# Antibody variants against ribosomal protein uL18

The surface covered by this antibody Fv combined an exposed β-strand, a neighboring helix and the hydrophobic side chains between them, bordered by lysines. It belonged to bacterial uL18, a protein of the large ribosomal subunit.

Target: MRRHKRVRAKVAGTKARPRISVFKSNRNLLVQFIDDQTGKTILSIKGSVSKSNKAKGTKTEKASSIAKALSEKAKEMGIKEAVLDRGGSKYHGRIKALVEGLRAGGLKI

Starting Fv: VH: QVQLVQSGAEVKKPGSSVKVSCKASGGTLSKVAINWVRQAPGQGLEWMGGIIPDLDMTNYAQKFQGRVTITADKSTSTAYMELSSLRSEDTAVYYCARSDPGVVEGDGGMDVWGQGTTVTVSS VL: QSVLTQPPSASGTPGQRVTISCSGSSSFMRRSYINWYQQLPGTAPKLLIYDDNKRPSGVPDRFSGSKSGTSASLAISGLQSEDEADYYCAARDSRTGDWVFGGGIKLTVL

Here is the predicted structure of the unmutated complex.
Amino acid sequence: MRRHKRVRAKVAGTKARPRISVFKSNRNLLVQFIDDQTGKTILSIKGSVSKSNKAKGTKTEKASSIAKALSEKAKEMGIKEAVLDRGGSKYHGRIKALVEGLRAGGLKI
Amino acid sequence: QVQLVQSGAEVKKPGSSVKVSCKASGGTLSKVAINWVRQAPGQGLEWMGGIIPDLDMTNYAQKFQGRVTITADKSTSTAYMELSSLRSEDTAVYYCARSDPGVVEGDGGMDVWGQGTTVTVSS
Amino acid sequence: QSVLTQPPSASGTPGQRVTISCSGSSSFMRRSYINWYQQLPGTAPKLLIYDDNKRPSGVPDRFSGSKSGTSASLAISGLQSEDEADYYCAARDSRTGDWVFGGGIKLTVL
């Protein structure tokens, strides 16, 4: 039996088409745009929900908010496309919200 | 030009709290992060934490986790830093400083600084 | 934990070139954009260099930055008495979101 259910081979990013790396936990999201040719992080945002934030669905809303900030910065830097590194995660929930927000901001993913 | 104007000097007793304000004048808190950096007498600069007001998202240096609370009010263009359970070693000048909200190639650093707020903790 | 290390002091004479150093682990230095801040006595820090080697508007071109391997450098040519200040390197760690400052270096102009 072939391993057709394996996670796809690790994607690689460039400065012009960076790799989107996502680390998530219960309350935190780290999103990075990475140039694998140099190992540099071109753009990243990380944070936790503040104690005073009472928004419902905060994990998904936080992902959408981060996507909005990242897409605006990417536009300022002339970045038009990226490749998503799901790291085995399904296209669902926070990952889906992030990617849809980035696409809505004009990134070809 | 955007300026960051901080609240005035404070004298506090050990165990109390202090809340320092940082108002953006000639600009807004949109699309930036506001950082809090302190400097004890004769010492170097120490980052305490920051906030991205558009996202209401904070990062705190591990040393201050649990004692520092950073907030922002976008309607008044003002950020706040509250440090609780004050000790004598918290005597310092506290600065706010503007930066990009994330790590960015071509990052402009902390390009605008407040004038500083002296906090003295003594019995 | 990411760390930037600076010597505590340096000195030079007017007209000379001095180089102020800042070091860190190779991985941190490689992934980071180094900033330099000048702090004159009794004042807030001022951004002097960003993105390793770029100057904000209004900073004289006799200030220059560079980065190689585990080290970053601020060079000041044509040293002047008003350059006497504390100098800090700094960077934001992309993995944690934290800002990291070097310990600062006191530059004395003799």

Residues are numbered sequentially along each chain, without an antibody numbering scheme. All structures and changes in binding came from computation, not experiment. Each design was compared with its parent, the best variant up to that point.

## Design 1: light Arg30Lys

Light Arg30, in CDR-L1, only grazed target Thr38 and Lys40. Lysine here was computed to be unfavorable. No reliable pose emerged, leaving the cost of this charge-preserving mutation unexplained.

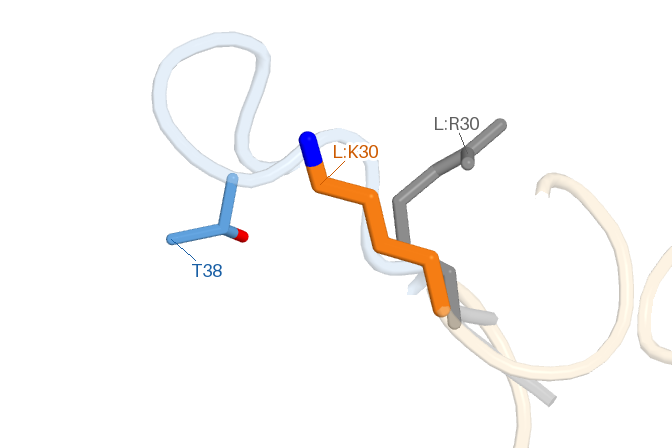
Light Arg30Lys near target Thr38, with the old side chain gray, the new one orange and the target blue. Only one of the repeated predictions is pictured each time, with dashes for its possible hydrogen bonds; the discussion ignores those that don't recur across predictions.

## Design 2: heavy Leu55Thr

Heavy Leu55, in CDR-H2, rested against target Ile45 on the strand and Ser65, Ile66 and Ala69 on the helix. The threonine variant was predicted to bind far more weakly. It could not be placed with confidence, but a short, β-branched side chain may have lacked the reach to cover this patch.

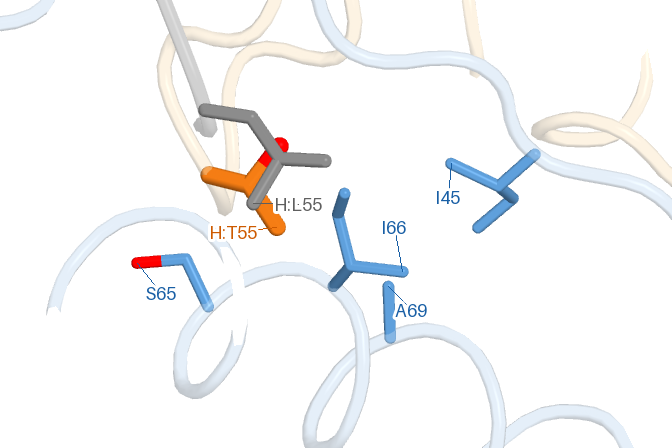
Heavy Leu55Thr with target Ile45, Ser65, Ile66 and Ala69.

## Design 3: heavy Asn59Phe

Heavy Asn59, also in CDR-H2, made marginal contact with target Lys46. Phenylalanine came out far behind in the prediction. With no dependable pose, crowding by the aromatic ring remained only a possible cause.

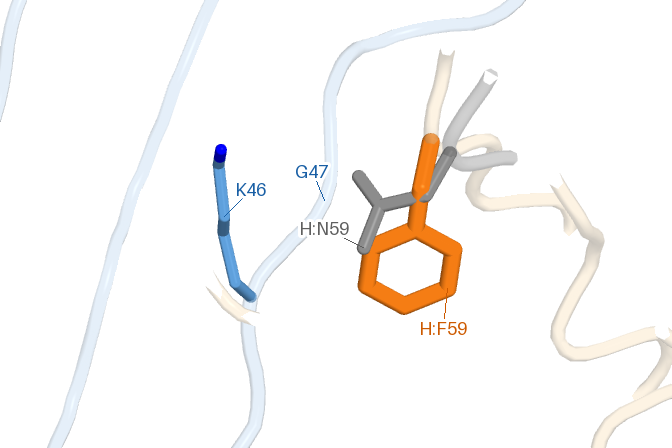
Heavy Asn59Phe beside target Lys46 and Gly47.

## Design 4: heavy Gly102Leu

Heavy Gly102, in CDR-H3, scarcely reached target Ser44 and Ile45. The leucine design was predicted to bind more tightly and became the parent.

The new side chain nestled against target Ile45, Ala69, Leu70 and Lys73, while its backbone hydrogen-bonded to that of target Ser44. Elsewhere, heavy Ile52 gained packing against target Ile45, and heavy Glu105 lost its packing against target Ile42. Leucine probably filled a hydrophobic space between strand and helix that glycine had left empty.

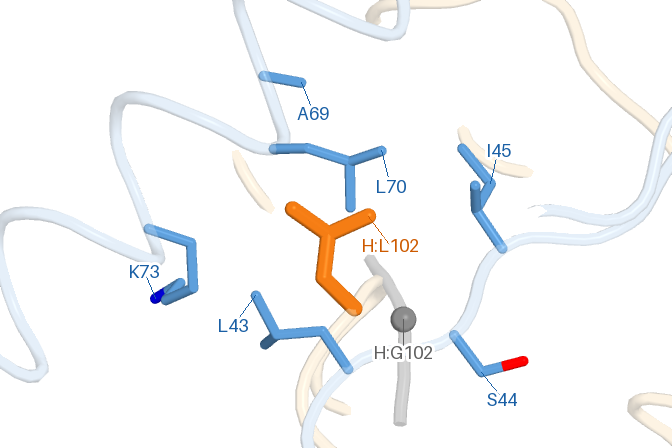
Heavy Gly102Leu among target Leu43, Ser44, Ile45, Ala69, Leu70 and Lys73.

## Design 5: light Arg30Glu

Light Arg30 lay just within reach of target Lys40. Reversing its charge was predicted to be harmless but no help, so the parent stayed. Glutamate made equally faint contact, perhaps too faint for the opposite charges to matter.

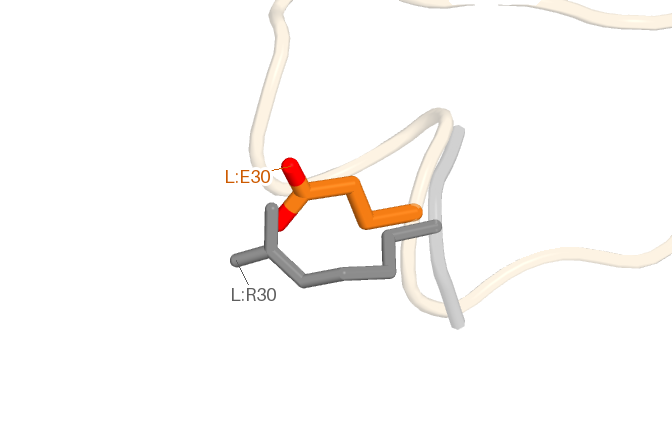
Light Arg30Glu, with no target residue near enough to draw.

## Design 6: light Arg95Phe

Light Arg95, in CDR-L3, brushed target Leu30 and Gln32. Phenylalanine came out about level in the prediction and was not kept. It skimmed the same residues, apparently burying little surface.

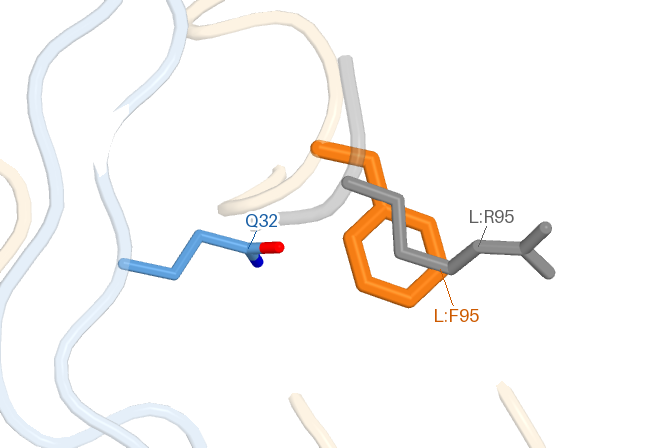
Light Arg95Phe near target Gln32.

## Design 7: heavy Leu55Gln and heavy Thr58Gln

In the parent, heavy Leu55 leaned on target Ser65, Ile66 and Ala69 and made a backbone hydrogen bond to target Lys62. Heavy Thr58 paired backbone to backbone with target Ser48. The double mutant was expected to be a stronger binder, and both mutations were carried forward.

Heavy Gln55 kept the bond to target Lys62, lay against target Ile45, Ser65 and Ile66, and added a hydrogen bond to that serine. Heavy Gln58 preserved the backbone pairing, and heavy Lys31 gained a salt bridge with target Glu72. Glutamine plausibly suited heavy position 55 by combining reach with a polar tip, but neither mutation was tested alone.

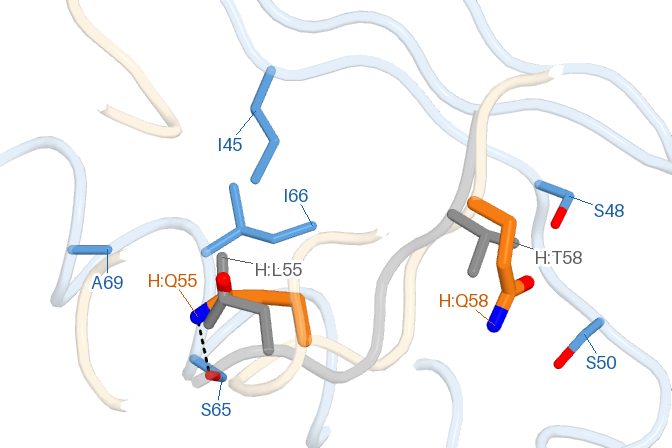
Heavy Leu55Gln and Thr58Gln with target Ile45, Ser48, Ser50, Ser65, Ile66 and Ala69.

## Design 8: light Arg30Gly

Light Arg30 still had only glancing contact with target Lys40. Removing its side chain was computed to be neutral, and the parent stood. Glycine kept that slight contact, suggesting that arginine contributed little and leaving the earlier lysine result puzzling.

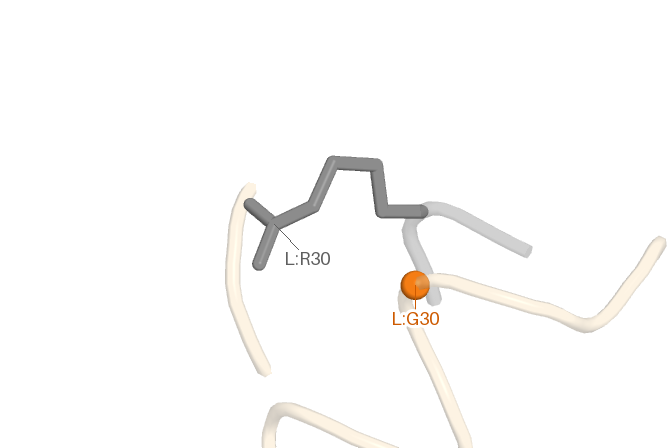
Light Arg30Gly, with no target residue close enough to show.

## Design 9: heavy Leu102Met and light Arg95Lys

Heavy Leu102 sat against target Ile45, Ala69, Leu70 and Lys73, while light Arg95 grazed target Leu30, Gln32 and Lys46. The design was predicted to bind about as tightly as the parent, which was retained. Both replacements reproduced the old contacts, including the backbone bond to target Ser44. Methionine, hydrophobic and similar in size, seemed able to do leucine's job.

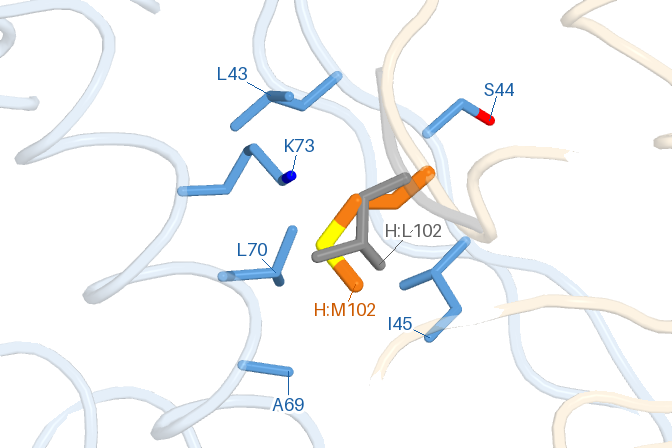
Heavy Leu102Met among target Leu43, Ser44, Ile45, Ala69, Leu70 and Lys73.

## Design 10: heavy Gln55Leu and heavy Val104Gly

Heavy Gln55 contacted target Ile45, Lys62, Ser65 and Ile66. Heavy Val104 lay along the target strand from Thr41 to Ser44, pairing with the backbone of Ile42. Together the mutations were predicted to be harmful and were dropped.

Heavy Leu55 held only target Lys62 and Ser65, and heavy Gly104 hardly met the strand. The backbone bond to target Ser44 shifted from heavy Leu102 to heavy Val103, while target Lys46 lost its packing with heavy Met57 and its hydrogen bond with heavy Asn59. Reduced packing at either mutated site could have been responsible.

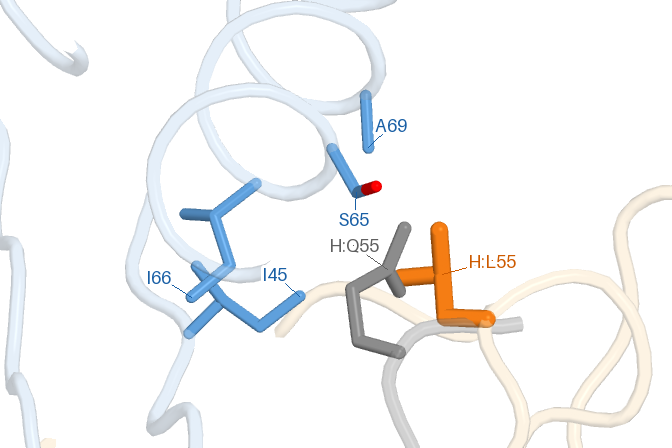
Heavy Gln55Leu with target Ile45, Ser65, Ile66 and Ala69.

## Design 11: light Arg31Glu

Light Arg31, in CDR-L1, skirted target Gly39 and Lys40. The glutamate variant was expected to be a comparable binder and was not adopted. Although heavy Asn59 gained packing against target Lys46, the glutamate stayed peripheral, which probably made its charge unimportant.

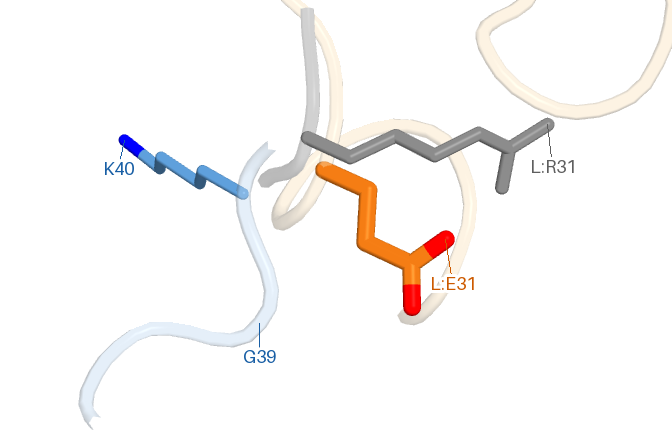
Light Arg31Glu near target Gly39 and Lys40.

## Design 12: heavy Glu105Gly and light Arg92Val

Heavy Glu105 formed a salt bridge with target Lys15 and a backbone bond with target Ile42. Light Arg92, in CDR-L3, just reached target Ser44. This pair came out behind in the prediction, leaving the parent unchanged.

Glycine kept the backbone bond but lost the salt bridge, and valine made no lasting target contact. Heavy Val103 took over the bond to target Ser44 from heavy Leu102 and stopped packing against target Leu43 and Lys73. The missing charge pair was a plausible cause, though it was not isolated.

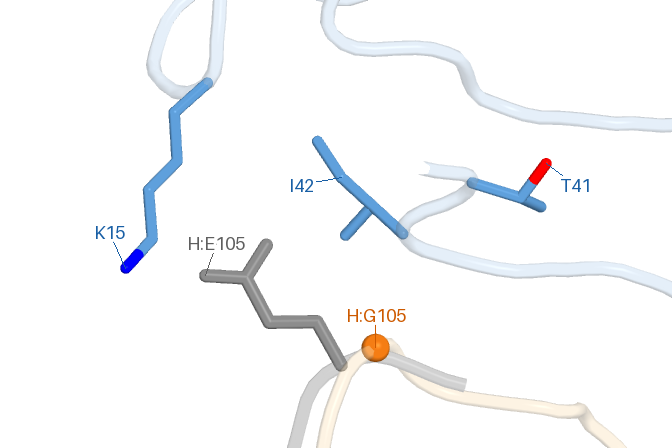
Heavy Glu105Gly with target Lys15, Thr41 and Ile42.

## Design 13: heavy Pro101Leu and heavy Val103Leu

Heavy Pro101 brushed target Ser44, and heavy Val103 pressed against target Leu43 and Lys73. The two leucines were computed to be strongly unfavorable and were discarded. No trustworthy pose showed why. Losing proline's rigidity or enlarging the valine might have distorted CDR-H3.

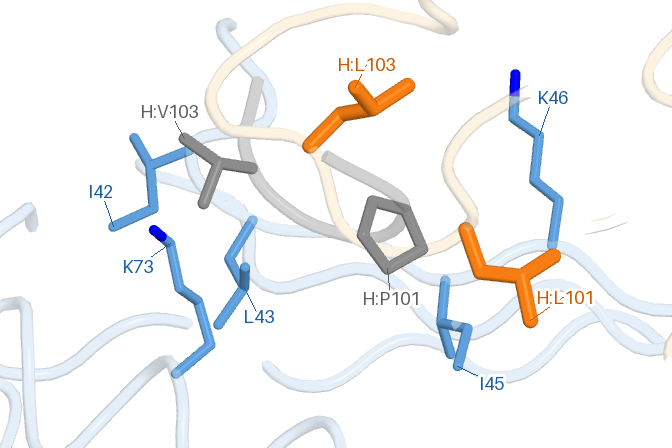
Heavy Pro101Leu and Val103Leu with target Ile42, Leu43, Ile45, Lys46 and Lys73.

## Design 14: light Arg31Trp and light Arg92Gln

Light Arg31 made slight contact with target Gly39 and Lys40, as did light Arg92 with target Ser44. The design was expected to be a much weaker binder and was set aside.

Tryptophan settled on target Gly39, while glutamine had no steady target partner. Heavy Val104 gained packing against target Lys73 and Met77. However, heavy Asn59 and Leu102 lost their respective hydrogen bonds to target Lys46 and Ser44, and heavy Val103 no longer rested on target Leu43. Either mutation may have acted indirectly by unsettling the heavy loops.

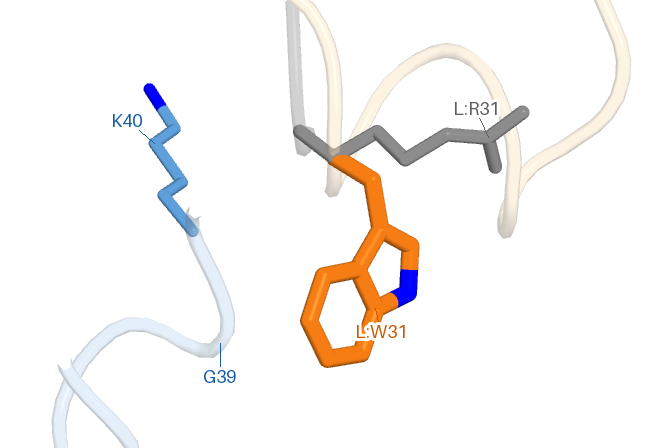
Light Arg31Trp beside target Gly39 and Lys40.

## The final design: heavy Leu55Gln, Thr58Gln and Gly102Leu

Design 7 was the best overall, predicted to bind far more tightly than the start. Its interface was modelled with moderate confidence.

Final Fv: VH: QVQLVQSGAEVKKPGSSVKVSCKASGGTLSKVAINWVRQAPGQGLEWMGGIIPDQDMQNYAQKFQGRVTITADKSTSTAYMELSSLRSEDTAVYYCARSDPLVVEGDGGMDVWGQGTTVTVSS VL: QSVLTQPPSASGTPGQRVTISCSGSSSFMRRSYINWYQQLPGTAPKLLIYDDNKRPSGVPDRFSGSKSGTSASLAISGLQSEDEADYYCAARDSRTGDWVFGGGIKLTVL

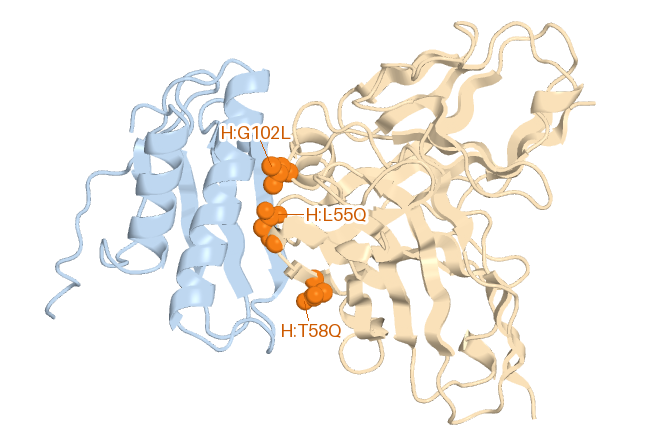
The final complex, with the target pale blue, the binder pale orange and side chains differing from the start as orange spheres.

## What this target wants from a binder

The predictions favored an interface carried by two heavy loops. In CDR-H3, this meant leucine or methionine at 102 between the target's strand and helix, valines at 103 and 104, and backbone pairing with target Ile42 and Ser44. Acidic heavy Asp100 and Glu105 met target Lys73 and Lys15, respectively. In CDR-H2, the favored combination was glutamine at 55 and 58, hydrophobic Ile52 and Met57 against target Ile45, and small, polar Asn59 beside target Lys46.

The predictions disfavored threonine at heavy 55, phenylalanine at heavy 59 and lysine at light 30. They also disfavored paired mutations that put glycine at heavy 104 or 105, put leucines at heavy 101 and 103, or replaced light Arg92. Glutamates at light 30 or 31, on the interface's rim, offered no computed gain.